Biochemist: The target is a GSKIP domain-containing protein from Unionidae, with this sequence: MDDEDNYSLKIEANEIVKEVSYSVNEVKVSEKLPKTKELVYLNICTKENVKLCVELSLQGYRVVSRNYDIIEEKMSESRFFETIYALLDTLSPGYRNTFSEALMMKLQGLQQQRAQKGEEST

The starting minibinder is: NMSFEELMEIIEEDMPGLFEELVEMLRAVASSGSPSAPEAYEDLKDLIMEEFGPIIAEILLRREIRRRAA

Folding the sequences together gives this model.
């Protein structure tokens, strides 16, 4: 409740940079485009080496260009995503693969741990 | 206290590409023919819950914030 009264998209953008940094090649808050409590831009280079400039507003996340620090008017009609996760899920198979690979590694570790600890039960 | 089914519904809605990958992983484990397949299947469900719990919490928070701002 109280946290919602102090909400800032600047804070969300900084958290996003940390949260997705392992799943993309680069992510940073744009220093050249407007940065306010209600409007922030992110520069993202996906695992596919695709550069994106992403607008973060109260409407959500929207790609505004295929370059850093640029807003292209033809991209202004692009869809809004509710979260950065939805945006990257749609645009970056490599982003999705980082989760799939991590899950398989953890599953294999559990299976190895059980084999080492003794007899298996079904 | 979100169930695995509820979590997967949210993933399907918000991250459909990842949802398809997760379903395929679950199917591959279930159909492996291994004696440990049922256990591995349950482990994978638990790992999915653990990995995506924080992401789902963020999705739900963002939906609530936007609803109140509208």
């Amino acid at each position: 409740m109280d946290d919602e009264d102090n909400y800032s998209l600047k804070i969300e953008a900084n958290e996003i940079v940390k949260e997705v940094s392992y799943s993309v090649n680069e992510v940073k808050v744009s220093e050249k485009l407007p940065k306010t409590k209600e409007l922030v831009y992110l520069n993202i280079c996906t695992k596919e080496n695709v550069k994106l400039c992403v607008e973060l507003s109260l409407q959500g996340y929207r790609v505004v260009s295929r370059n850093y620090d640029i807003i292209e008017e033809k991209m202004s009609e692009s869809r809004f995503f509710e979260t950065i996760y939805a945006l990257l899920d749609t645009l970056s198979p490599g982003y999705r693969n980082t989760f799939s690979e991590a899950l398989m590694m953890k599953l294999q570790g559990l299976q190895q741990q059980r084999a080492q600890k003794g007899e298996e039960s079904t | 206290n979100m169930s695995f089914e509820e979590l997967m519904e949210i993933i399907e809605e918000d991250m459909p590409g990842l949802f398809e990958e997760l379903v395929e992983m679950l199917r591959a484990v279930a159909s492996s023919g291994s004696p440990s397949a049922p256990e591995a299947y349950e482990d994978l469900k638990d790992l999915i819950m653990e990995e995506f719990g924080p992401i789902i919490a963020e999705i739900l928070l963002r939906r609530e914030i936007r609803r109140r701002a509208a």

Structural biologist: All the structures and binding effects we discuss are computed predictions, with no laboratory measurement behind them.

Biochemist: The first candidate is G17L, in the binder's second helix. What does it do?

Structural biologist: The glycine offers only a backbone hydrogen bond to target D89. The mutant is predicted to bind more tightly and becomes the working design. Leucine keeps that bond and packs against target D89 and R96, probably covering surface that glycine leaves bare. It also suits a helix better.

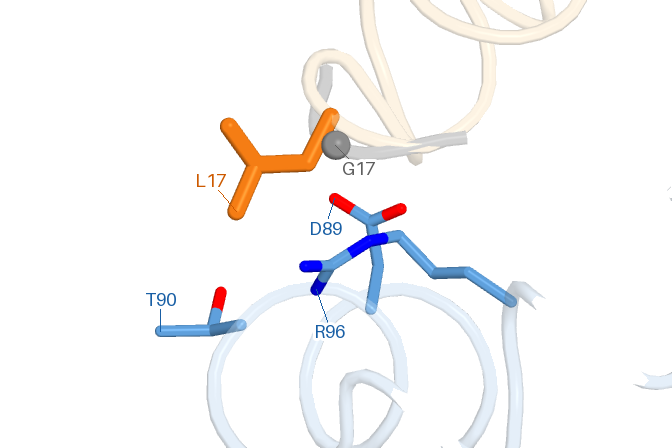
G17L with target D89, T90 and R96; in close-ups, old side chains are gray, new ones orange and target residues blue. The close-ups each come from a single predicted structure, whose polar contacts are dashed; some don't hold up in repeat predictions, and the text doesn't count them.

Biochemist: What about D14Y in the first helix with R62H in the third?

Structural biologist: Binder D14 hydrogen-bonds to target T83 but lies near the like-charged E82, while binder R62 forms a salt bridge with target E12. The pair is predicted to be neutral and is not kept. The tyrosine hydrogen-bonds to target E82, the histidine to target E15, and binder R66 takes over the bridge to E12. Gains and losses may simply cancel.

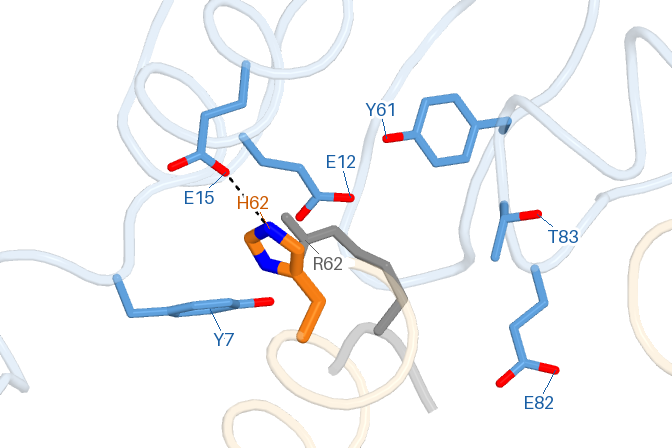
R62H with target Y7, E12, E15, Y61, E82 and T83.

Biochemist: And L18T together with I65S?

Structural biologist: Binder L18, in the second helix, rests on target R96 and F99, and its backbone bonds to D89. Binder I65, in the third, lies against target Y7. This candidate scores far below the working design, and the prediction cannot place it reliably on the target. Smaller polar side chains plausibly remove needed hydrophobic packing, though I cannot say which mutation matters more.

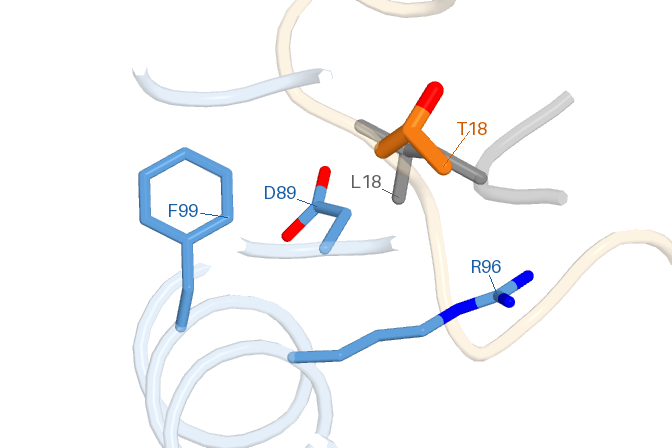
L18T with target D89, R96 and F99.

Biochemist: How do P16V and I55Y fare?

Structural biologist: Binder P16, early in the second helix, only grazes target D89, whereas I55, in the third, packs against target Y85 and F99. The combination is computed to be strongly unfavorable. The binder shifts, the valine makes no lasting contact, and the tyrosine retains Y85 but loses F99. Binder E39 also loses its salt bridge to target R114. Either a bulky ring or the missing proline could disturb the fit.

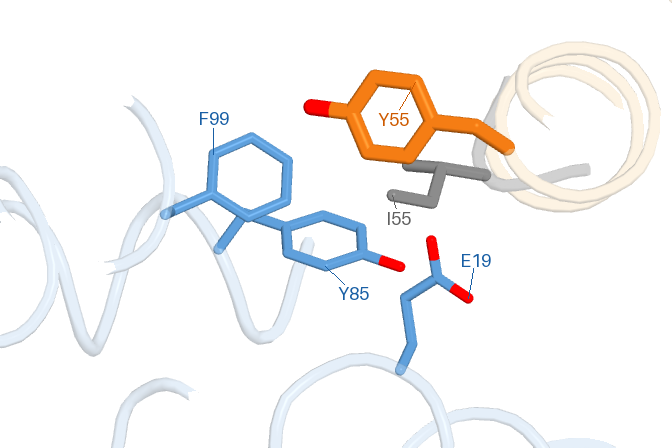
I55Y with target E19, Y85 and F99.

Biochemist: What happens with E39Q and R62I, both in the third helix?

Structural biologist: Each removes a salt bridge, binder E39's with target R114 and binder R62's with target E12. The candidate is predicted to bind more tightly, so both mutations join G17L in the working design. Glutamine still lies against R114, isoleucine packs on target E12 and T83, and binder R66 now pairs with E12. The original bridges seem dispensable, perhaps because exposed charges are already well solvated. Neither mutation can be credited alone.

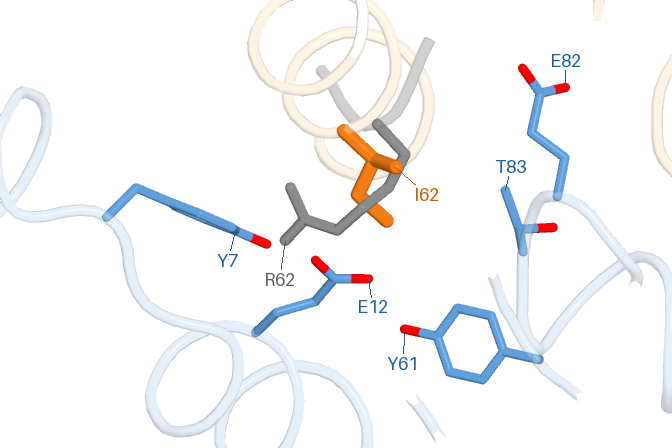
R62I with target Y7, E12, Y61, E82 and T83.

Biochemist: Suppose we take D14E with M15L.

Structural biologist: Binder D14 has its hydrogen bond to target T83, and M15, in the loop after the first helix, nestles against target Y85, D89 and Y95. These mutations are predicted to be deleterious and are dropped. Glutamate loses T83 while staying near the negative E82, and leucine no longer reaches Y95. Both look conservative, but side-chain length and shape may matter here.

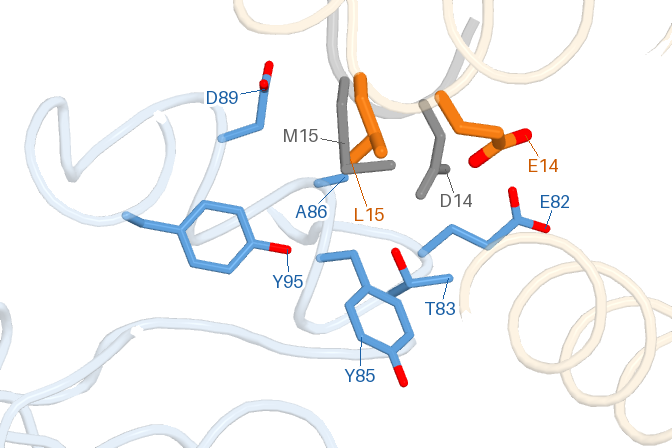
M15L and D14E with target E82, T83, Y85, A86, D89 and Y95.

Biochemist: What does M15Y do by itself?

Structural biologist: It puts a ring where the binder's methionine meets target Y85, D89 and Y95. Binding is predicted to be much weaker. The tyrosine keeps those partners and even hydrogen-bonds to Y95, but binder D14 comes away from target T83, and binder E58 from target Y85. I infer that the rigid ring fits only at its neighbors' expense.

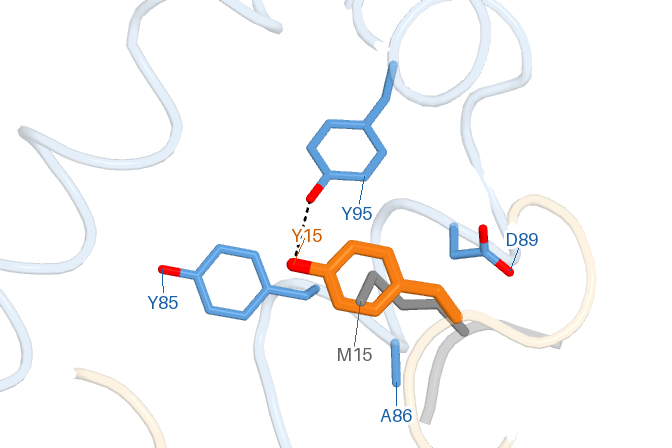
M15Y with target Y85, A86, D89 and Y95.

Biochemist: And I55Y paired with R68K?

Structural biologist: Binder I55 sits on target Y85 and F99, and R68, near the binder's end, just brushes target E4. The result scores below the working design. Lysine finds no stable partner, while tyrosine keeps both aromatic contacts and hydrogen-bonds to the backbone of target E19. Binder E58 also ends up near that like-charged glutamate. Both candidates with Y55 lose ground, which casts suspicion on its bulk, although neither isolates it.

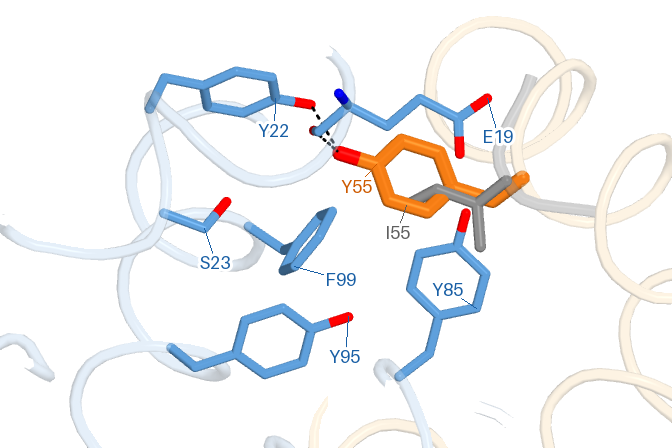
I55Y with target E19, Y22, S23, Y85, Y95 and F99.

Biochemist: What about M15F with D43E?

Structural biologist: Binder M15 touches target Y85, D89 and Y95, while D43, in the third helix, packs on target L110 and pairs with R114. This is computed to be highly unfavorable. Glutamate preserves the aspartate's contacts, but phenylalanine loses Y95, and binder D14 again parts from target T83. The resemblance to M15Y makes the ring the likelier cause.

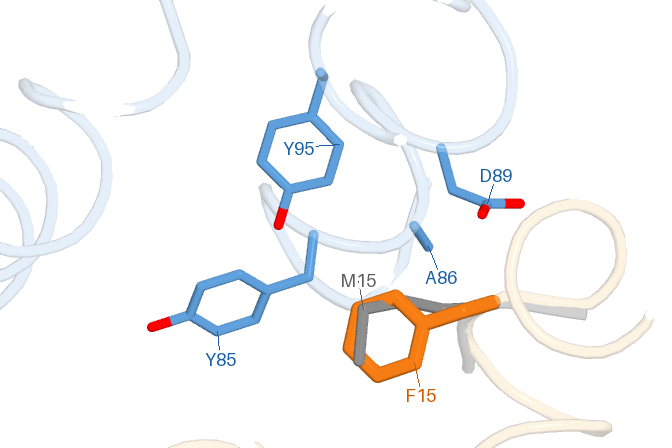
M15F with target Y85, A86, D89 and Y95.

Biochemist: Does P54G in the third helix change anything?

Structural biologist: The binder's proline makes only glancing contact with target E19. The mutation is predicted to be neutral, and the working design stays as it is. Glycine is just as marginal there, so this position probably contributes little to the interface.

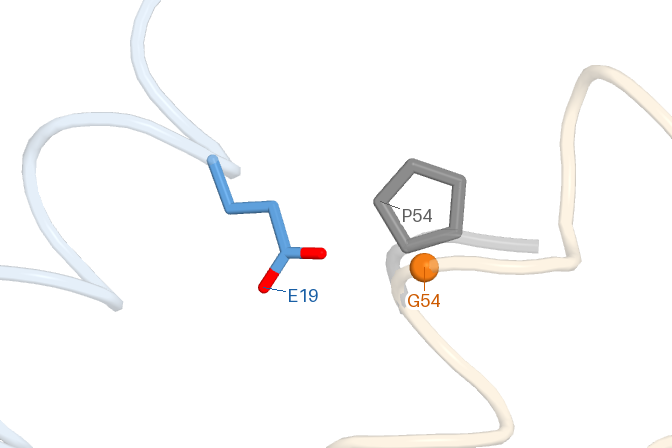
P54G with target E19.

Biochemist: And E58M, a turn further along?

Structural biologist: Binder E58 packs on target Y85, close to the like-charged E15. The candidate scores about level with the working design and is not adopted. Methionine removes that charge and lies against target E12, E15 and Y85, while binder R66 gains contact with target L58. The contacts do not explain why no benefit follows.

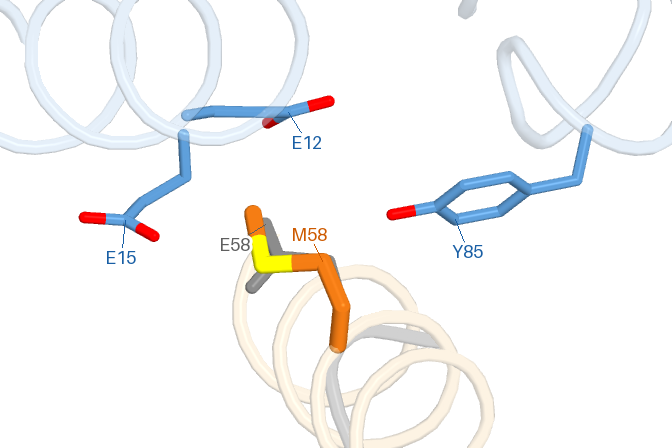
E58M with target E12, E15 and Y85.

Biochemist: How does D14R do alongside A40V?

Structural biologist: Binder D14 bonds to target T83 beside E82, and A40, in the third helix, scarcely reaches target L107 and Q111. The pair is predicted to bind far more weakly. Arginine does form a salt bridge with E82, and valine packs on L107 and Q111. However, the T83 contacts vanish and binder M15 loses target Y95. Either larger side chain might unsettle the fit more than its new contacts repay.

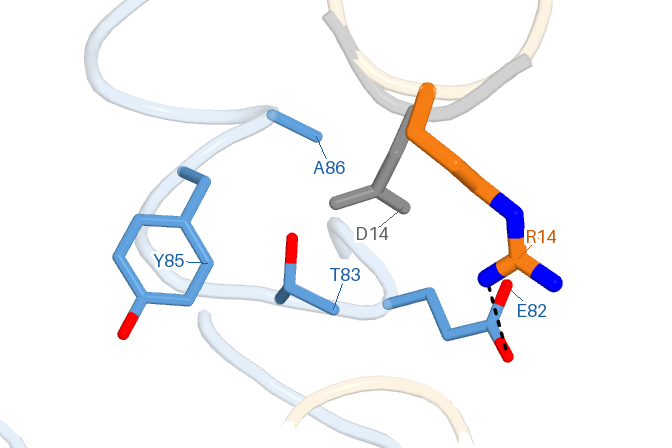
D14R with target E82, T83, Y85 and A86.

Biochemist: What of I10V in the first helix?

Structural biologist: Binder I10 has no consistent contact with the target. The computed effect is neutral, so isoleucine stays. Valine makes no such contact either, and the binder's fold presumably tolerates the slightly smaller side chain.

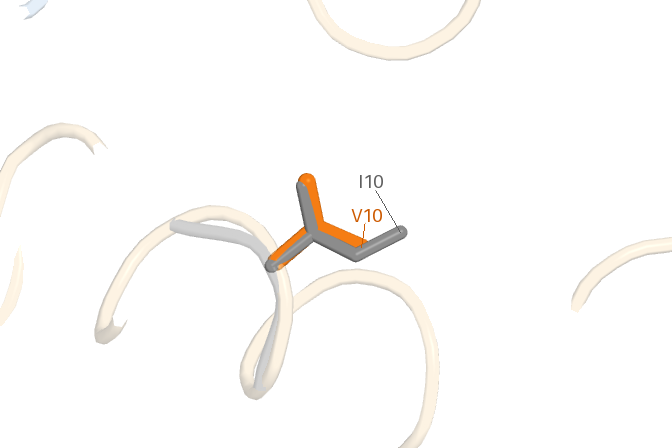
I10V, with no target residue near enough to be drawn.

Biochemist: And L47M with E51I, in the third helix?

Structural biologist: Binder L47 lies against target K106, L107 and L110, while E51 packs on target F99 and L103 and forms a salt bridge with K106. Predicted binding is essentially unchanged, and neither mutation is carried forward. Methionine keeps leucine's partners, and isoleucine packs on F99, L103 and K106. Nonpolar contact may make up for the lost bridge.

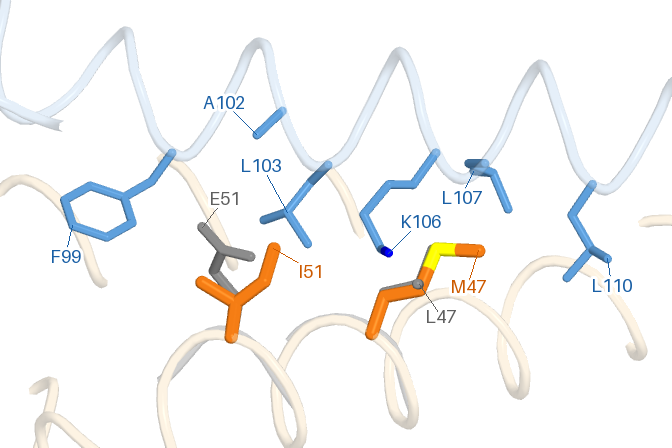
L47M and E51I with target F99, A102, L103, K106, L107 and L110.

Biochemist: What does M15K give?

Structural biologist: It places a positive charge where binder M15 meets target Y85, Y95 and the acidic D89. The mutation is predicted to be severely deleterious. Lysine packs on Y85 and D89, but forms no salt bridge and loses Y95. Taken with the leucine and aromatic candidates, this suggests the site needs a side chain that is at once long, flexible and uncharged.

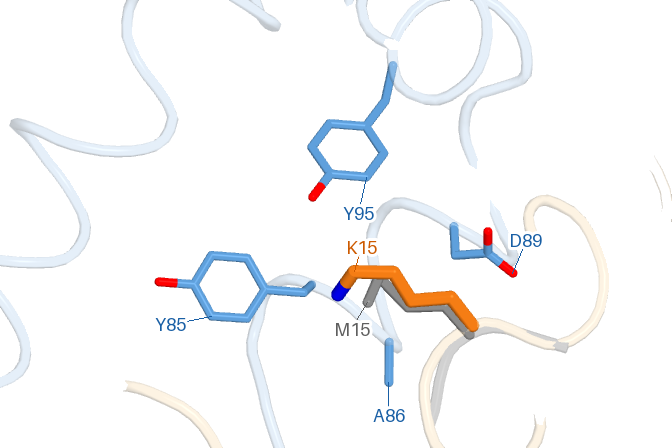
M15K with target Y85, A86, D89 and Y95.

Biochemist: And the charge reversal E21K, in the second helix?

Structural biologist: Binder E21 forms a salt bridge with target R96 and a hydrogen bond with S100. The candidate scores about the same as the working design and is set aside. Lysine packs on R96 and S100 and hydrogen-bonds to target N97, while binder L17 loses its packing on target D89. This polar patch apparently accommodates either charge.

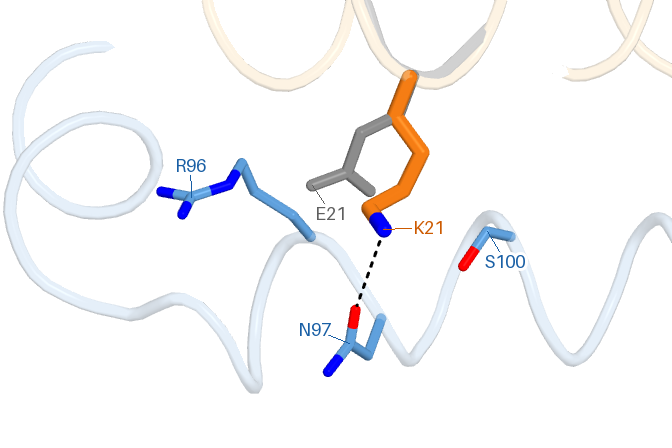
E21K with target R96, N97 and S100.

Biochemist: Which design comes out best overall?

Structural biologist: The one carrying G17L, E39Q and R62I, which has a confidently modelled interface and is predicted to bind more tightly than the start: NMSFEELMEIIEEDMPLLFEELVEMLRAVASSGSPSAPQAYEDLKDLIMEEFGPIIAEILLIREIRRRAA

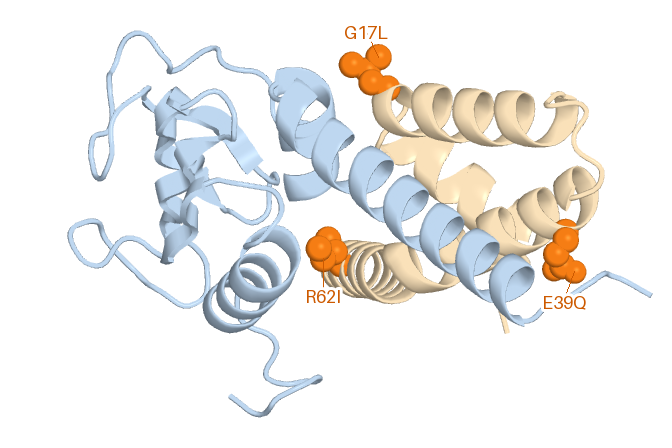
The final complex, with the target pale blue, the binder pale orange and side chains that differ from the start as orange spheres.

Biochemist: So what does this target want from a binder?

Structural biologist: The predictions favor well-fitted nonpolar side chains along its helices. The clearest evidence is for methionine at binder position 15, against target Y85, D89 and Y95, and leucine at 17, against D89 and R96. They also favor keeping binder L18 and I55 on target F99, I65 on Y7 and D14 bonded to T83, though those changed only in paired mutations. Binder M25, L47, I48 and F52 cover the stretch from target F99 to L110, but only position 47 is varied, and it accepts methionine.

Several salt bridges look negotiable. The predictions favor the uncharged pair Q39 and I62, with binder D43 and R66 still pairing with target R114 and E12, and they tolerate substitutions at binder positions 21, 51 and 58. They argue against rings or lysine at 15 and, less certainly, against tyrosine at 55, glutamate or arginine at 14, and small polar residues at 18 and 65 together. A new hydrogen bond or salt bridge is not expected to help when it costs the surrounding fit.